The target is a bacterial DUF4326 domain-containing protein.

Target sequence: MMPKRIQMTRRKGGWRKDHPDAVVVARPSKWGNPYQGDGRGVDRAMLASLFGELMKRPEKSAFVEEVRRELRGKDLACWCPLDGPCHADVLLEIANRERE

Starting minibinder: SYIMIMERLLREHKRISAEAESGEVKADSLEVKARAARIIMNLRNAMLARGQSFDAVEEELGLAAAEGNSEDYLYTLEIELEEVLQLFKDLDQ

A model of the two together, with the target as the first chain:
């Protein structure tokens, strides 16, 4: 049983009904990616990579522990298309990896 | 409290959405748009008063408006209200 990404849709009944326990990780959620495009084009791979590097910084260690504690085992919902990259992939890895 | 403000805004928005779903009002009517705009104004003011940027909410609402479906716009606003309510609860902890 593997937690997964859920794509949020703007259609009522499109995702929440089927995934009532999923945690929203899109902004303005505290789990949101602080990096955003400049409105000229969205490179979701770059934004997700920047988020992954941010999570490796020492000043984010408390936040990373919060991710592990609160998001472990949870499906994560975001607006990003499922066939592309999203910072939610980074959150899934952090939340569900085993620690020694 | 700001949590009570957000709960009131979410409750009012759900009432608007239920009226639109039942057919009491049309989702694309000027009445529904005006009521949603007042909720959005209050949401923005509450977020700014709590030191929170409104940019993400504005972006998602703008994307929903560009799609041209009033029901989807109302649902997007409901999601944003729920997420800001949770954010305010997290801030108060």
């Amino acid at each position: 049983m593997m937690p997964k990404r859920i794509q949020m849709t703007r259609r009522k009944g499109g995702w929440r009904k089927d995934h009532p326990d999923a945690v929203v990780v899109a902004r303005p959620s505290k789990w949101g990616n602080p990096y955003q495009g400049d409105g000229r084009g969205v490179d979701r791979a770059m934004l997700a990579s920047l988020f992954g590097e941010l999570m490796k910084r020492p000043e984010k260690s408390a936040f990373v522990e919060e991710v592990r504690r609160e998001l472990r085992g949870k499906d994560l919902a975001c607006w990003c298309p499922l066939d592309g990259p999203c910072h939610a992939d980074v959150l899934l890895e952090i939340a569900n990896r085993e620690r020694e | 409290s700001y949590i009570m403000i957000m709960e009131r805004l979410l409750r009012e928005h759900k009432r608007i959405s239920a009226e639109a779903e039942s057919g009491e009002v049309k989702a694309d009517s000027l009445e529904v748009k005006a009521r949603a705009a007042r909720i959005i104004m209050n949401l923005r003011n509450a977020m700014l008063a709590r030191g929170q940027s409104f940019d993400a909410v504005e972006e998602e609402l703008g994307l929903a408006a560009a799609e041209g479906n009033s029901e989807d716009y109302l649902y997007t606003l409901e999601i944003e209200l729920e997420e800001v309510l949770q954010l305010f609860k997290d801030l108060d902890q």

All structures and binding effects here are model predictions, and experiments might show otherwise.

## Variant 1: E60Q

E60Q makes the modelled interface deteriorate sharply. In the starting baseline, binder E60 on helix 3 forms a salt bridge with target R10 and packs against target W79. Glutamine keeps the size but drops the charge. The model finds no dependable pose, so contacts cannot confirm the cause.

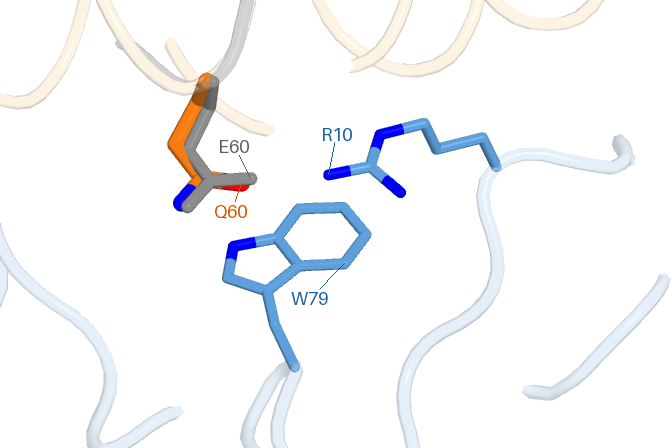
E60Q overlaid on the baseline pose near target R10 and W79, with the old side chain gray, the new one orange and target residues blue. In every panel, a dashed line is a polar contact in that particular model; a bond that most other predictions lack is treated as absent in the text.

## Variant 2: H13N and E60Q

With H13N and E60Q together, the binder is far less likely to bind, by the model. Binder H13, on helix 1, has no lasting target contact to lose. The placement is again uncertain, as with E60Q alone, so this says little about H13N.

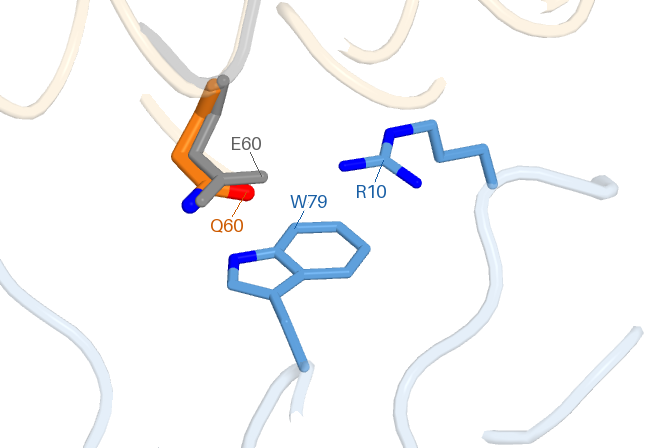
E60Q overlaid on the baseline pose beside target R10 and W79.

## Variant 3: H13N

H13N alone causes a large deterioration of the modelled interface, leaving no reliable pose. Contacts do not explain this, though the histidine may support the binder's own fold.

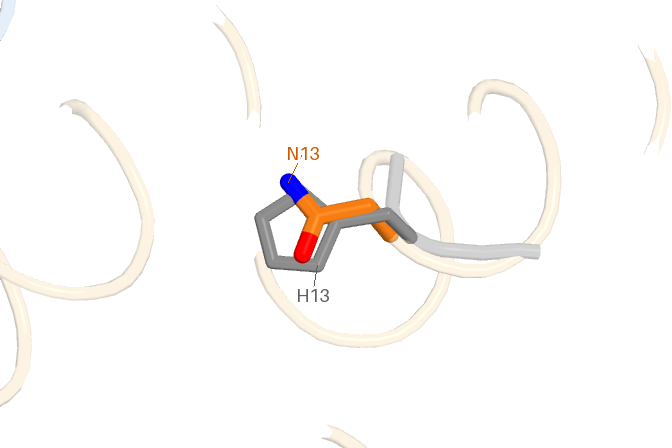
H13N overlaid on the baseline pose, with no target residue near enough to draw.

## Variant 4: I79D

I79D leaves the binder much less likely to bind, by the model. Binder I79, on helix 4, rests against target M8 and W79. Aspartate probably fares badly because burying a charge against these nonpolar side chains is costly. No trustworthy pose emerges.

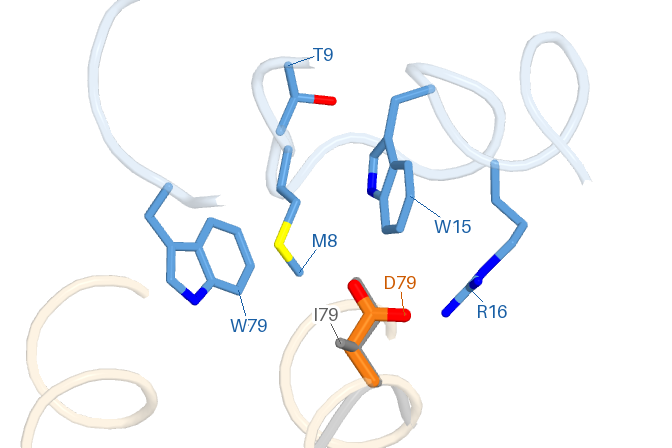
I79D overlaid on the baseline pose near target M8, W15 and W79.

## Variant 5: E60Q and D72N

The modelled interface improves with E60Q and D72N, and both enter the baseline. Binder Q60 replaces the salt bridge to target R10 with a hydrogen bond and still touches target W79. On helix 4, binder N72 lies against target R10 and R11, as D72 did. Since E60Q alone was harmful, D72N changes how it is tolerated, though the contacts do not reveal why.

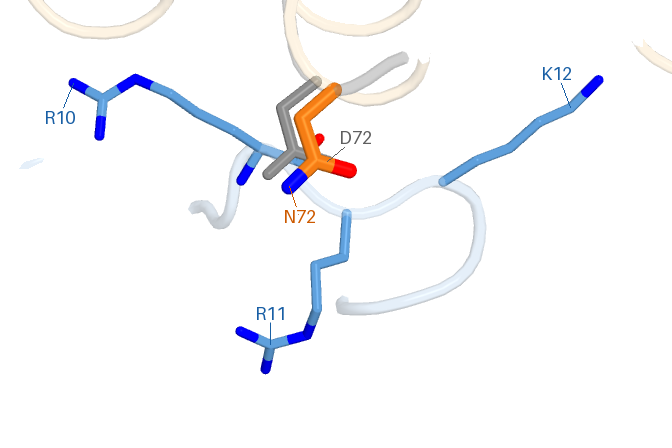
D72N beside target R10, R11 and K12.

## Variant 6: M6I and A18K

Combining M6I and A18K makes the modelled interface deteriorate severely. Neither of these helix 1 residues consistently touches the target in the baseline, so contacts cannot explain why the pose becomes uncertain.

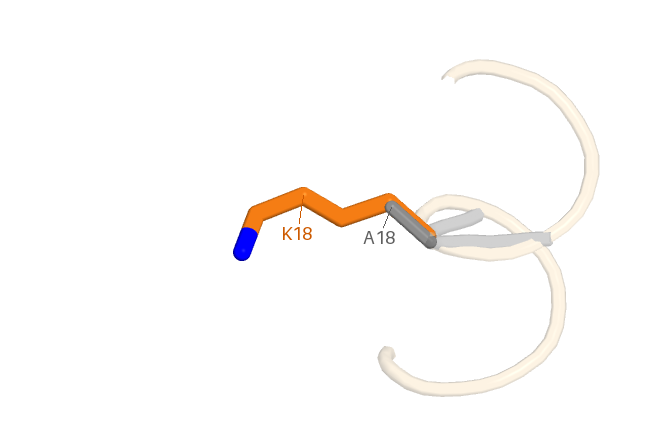
A18K overlaid on the baseline pose, with no target residue close enough to show.

## Variant 7: L63E and E80L

L63E with E80L is far more likely to bind, by the model, and becomes the baseline. On helix 3, binder L63 only packed against target R10, whereas E63 forms a salt bridge with it. On helix 4, binder E80 grazed target P28 and W79, and L80 grazes just P28. Binder V57 also loosens its contact with that proline. The new charge pair is a plausible cause, but neither substitution is tested alone.

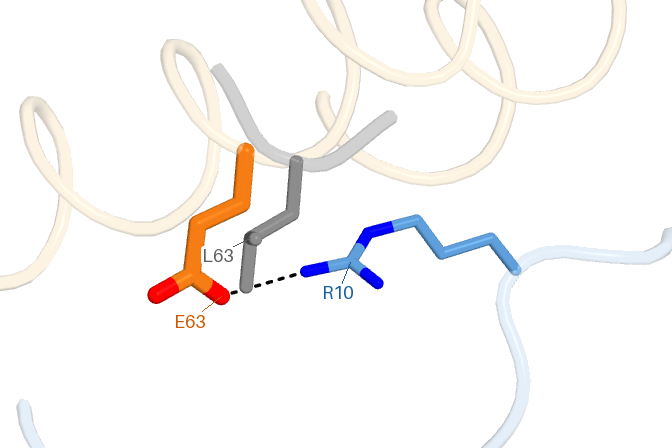
L63E next to target R10.

## Variant 8: Q60R and E63L

Under Q60R and E63L, the modelled interface deteriorates greatly, with no credible pose. Binder Q60 and E63 supplied a hydrogen bond and a salt bridge to target R10. Removing the acid and placing a positive charge near that arginine could each contribute.

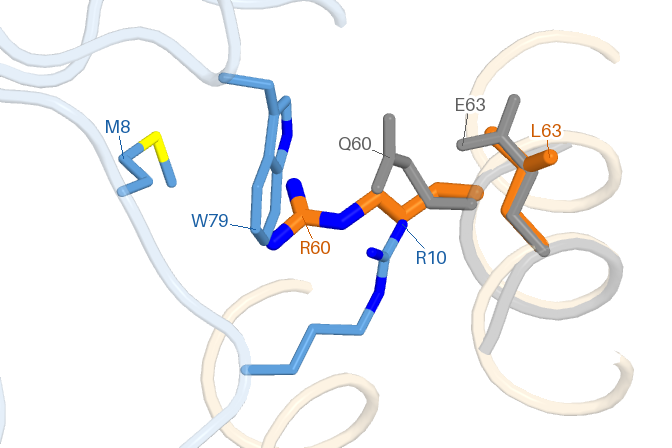
Q60R and E63L overlaid on the baseline pose near target M8, R10 and W79.

## Variant 9: V57E and Q60M

V57E plus Q60M is much less likely to bind, by the model, which cannot settle on a placement. On helix 3, binder V57 only brushed target P28, whose nonpolar ring offers glutamate no partner. Methionine cannot reproduce binder Q60's hydrogen bond to target R10. Either change may be responsible.

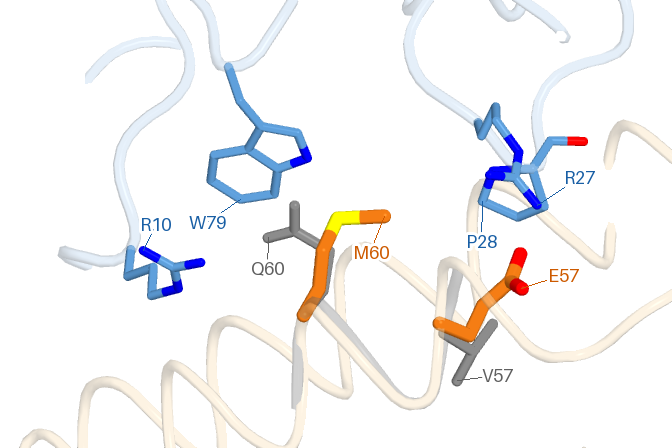
Q60M and V57E overlaid on the baseline pose near target R10, R27, P28 and W79.

## Variant 10: E83I

E83I improves the modelled interface greatly and joins the baseline. Binder E83, on helix 4, packed against target V24, while I83 also reaches target P28 and S29. A branched hydrophobic side chain probably suits this largely nonpolar patch better than a carboxylate. The gain comes despite binder N72 losing touch with target R11.

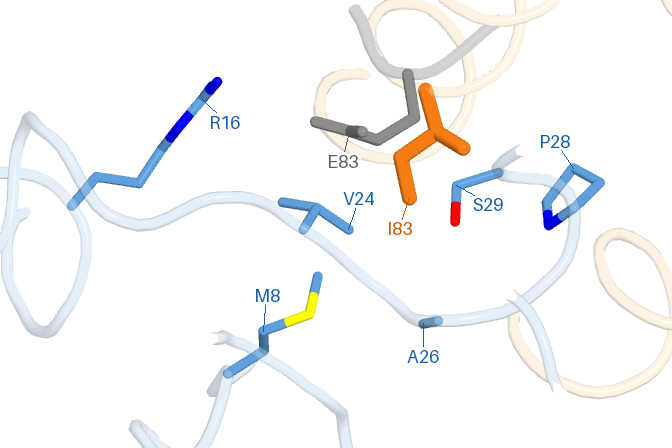
E83I beside target V24, P28 and S29.

## Variant 11: A56R and A64T

A large deterioration of the modelled interface follows A56R and A64T, both on helix 3. Binder A56 sat against target R27, and R56 keeps that contact but brings like charges together. Binder A64 hardly reached target R10, whereas T64 packs against it and forms a hydrogen bond, while binder Q60 loses its own. Repulsion or this exchange of partners could explain the result.

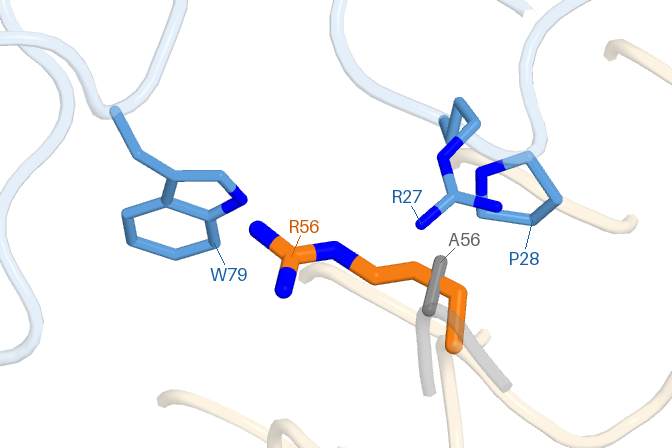
A56R near target R27, P28 and W79.

## Variant 12: Q60F and Y75D

Q60F and Y75D make the binder far less likely to bind, by the model, and the pose shifts. Binder F60 gives up the hydrogen bond to target R10 and spreads over target M8, V24, A26, P28 and W79. On helix 4, binder Y75 lay along target R10, R11 and K12, but D75 merely skims target R16. Binder E21 and E67 lose their salt bridges to target K12 and R10, while binder E59 gains one to target R27. The new contacts apparently cannot replace the hold on the R10 loop.

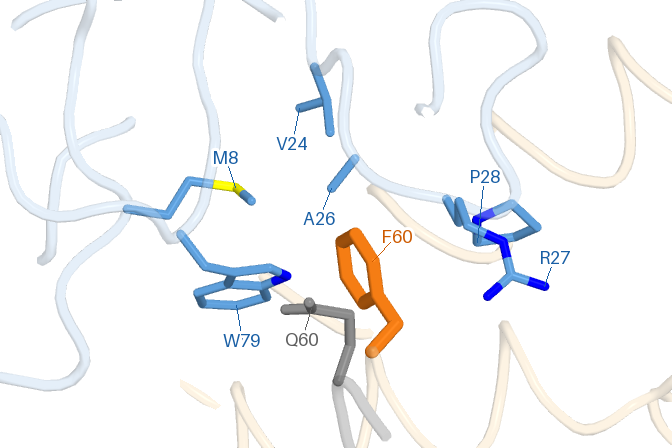
Q60F near target M8, V24, P28 and W79, with the old binder overlaid on the new pose.

## Variant 13: N72D and I83E

Restoring the starting residues through N72D and I83E makes the modelled interface deteriorate. Binder D72 keeps its contact with target R10 and adds a salt bridge to target R11. Binder E83 pairs with target R16 but gives up target P28 and S29, and binder M47 and L87 also leave P28. Consistent with variant 10, packing here seems worth more than the added salt bridges.

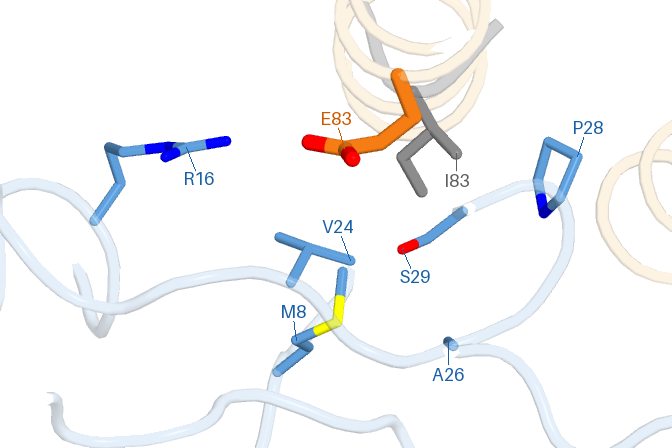
I83E among target R16, V24, P28 and S29.

## Variant 14: E82P

With E82P, the modelled interface deteriorates steeply. Binder E82 formed a salt bridge with target R16, whereas proline makes no lasting contact and may distort helix 4 because it lacks a backbone NH. Binder L87 leaves target P28, and new contacts, including a salt bridge from binder D90 to target K30, do not compensate.

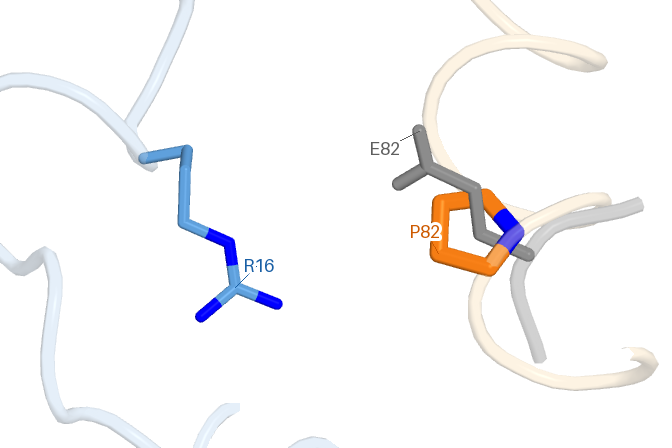
E82P near target R16.

## Variant 15: I79M and V84I

The pair I79M and V84I, on helix 4, is less likely to bind, by the model. Binder M79 touches target W15 and W79 as isoleucine did, and binder I84 packs against target P28, which valine only grazed. However, binder L87 moves from P28 to target K30, and binder E82 loses its salt bridge to target R16. These substitutions may disturb how the helix sits.

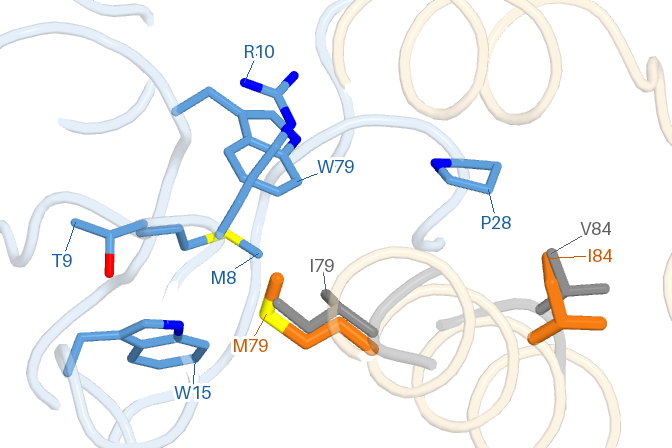
I79M and V84I near target W15, P28 and W79.

## Variant 16: Y75F

Y75F leaves the modelled interface essentially unchanged, and the baseline keeps tyrosine. Binder F75 retains the contacts with target R10, R11 and K12 and adds target R16. The ring, lying against these long side chains, appears to matter more than the hydroxyl.

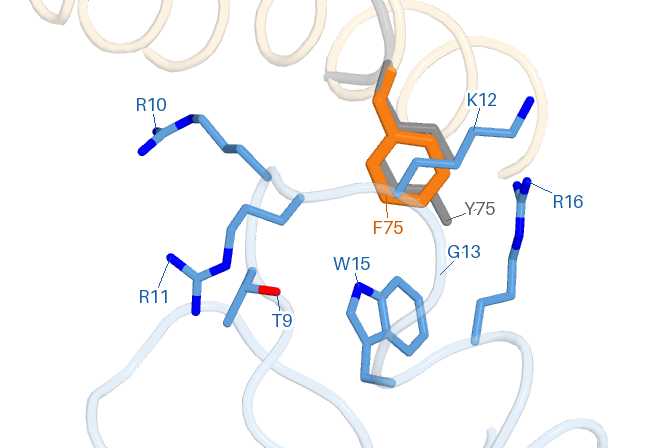
Y75F beside target R10, R11, K12 and R16.

## Variant 17: M47Q and E82K

By the model, M47Q with E82K is far less likely to bind, and no convincing pose remains. Binder M47, on helix 2, packed against target P28, which may suit polar glutamine less well. Binder K82 puts a positive charge where E82 paired with target R16. Their effects cannot be separated.

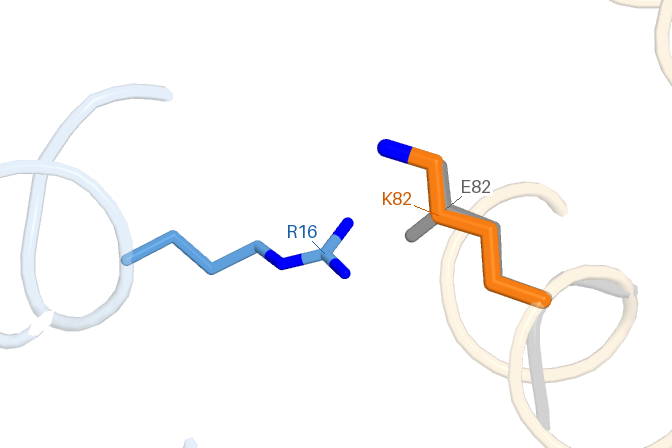
E82K overlaid on the baseline pose near target R16.

## Variant 18: E67W

The modelled interface deteriorates with E67W. Binder E67, on helix 3, formed a salt bridge with target R10, while tryptophan finds no stable target contact. Losing that charge pair is the likely cause.

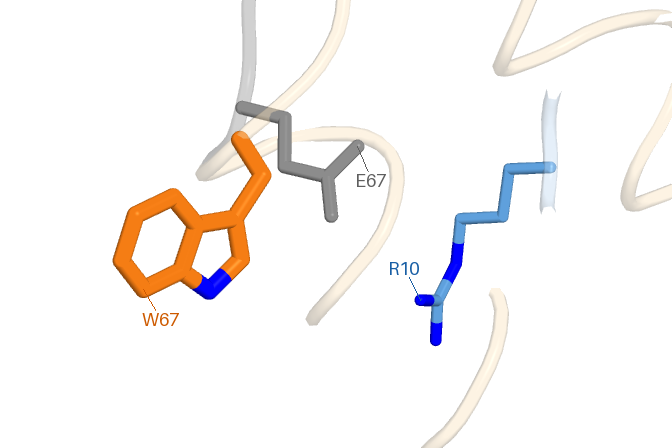
E67W near target R10.

## What the target wants

The best design is variant 10, which carries E60Q, L63E, D72N, E80L and E83I and is far more likely to bind than the start, by the model.

Final sequence: SYIMIMERLLREHKRISAEAESGEVKADSLEVKARAARIIMNLRNAMLARGQSFDAVEEQLGEAAAEGNSENYLYTLEILLEIVLQLFKDLDQ

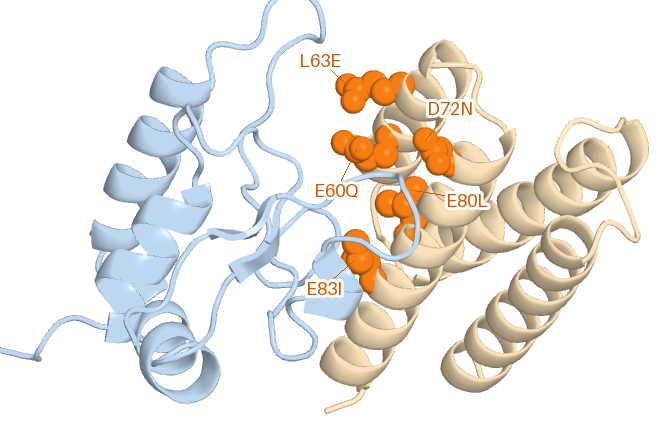
The final complex, with the target pale blue, the binder pale orange and side chains that differ from the start as orange spheres.

The predictions favor surrounding target R10 with acids at binder positions 63 and 67 and a hydrogen-bonding glutamine at 60, the last accompanied by asparagine at 72. An aromatic ring at binder 75 lines the same loop. Binder E82 pairs with target R16, and binder E21 with target K12, although position 21 is never varied.

They also favor hydrophobic packing, with binder I79 against target W15 and W79, binder I83 across target V24, P28 and S29, and binder M47 and L87 on P28.

The predictions argue against acids at binder 79 and 83, proline at 82 and, less certainly, positive charges at 56, 60 and 82, which face target arginines. Even helix 1 residues with no steady target contact, such as binder H13, can be costly to change.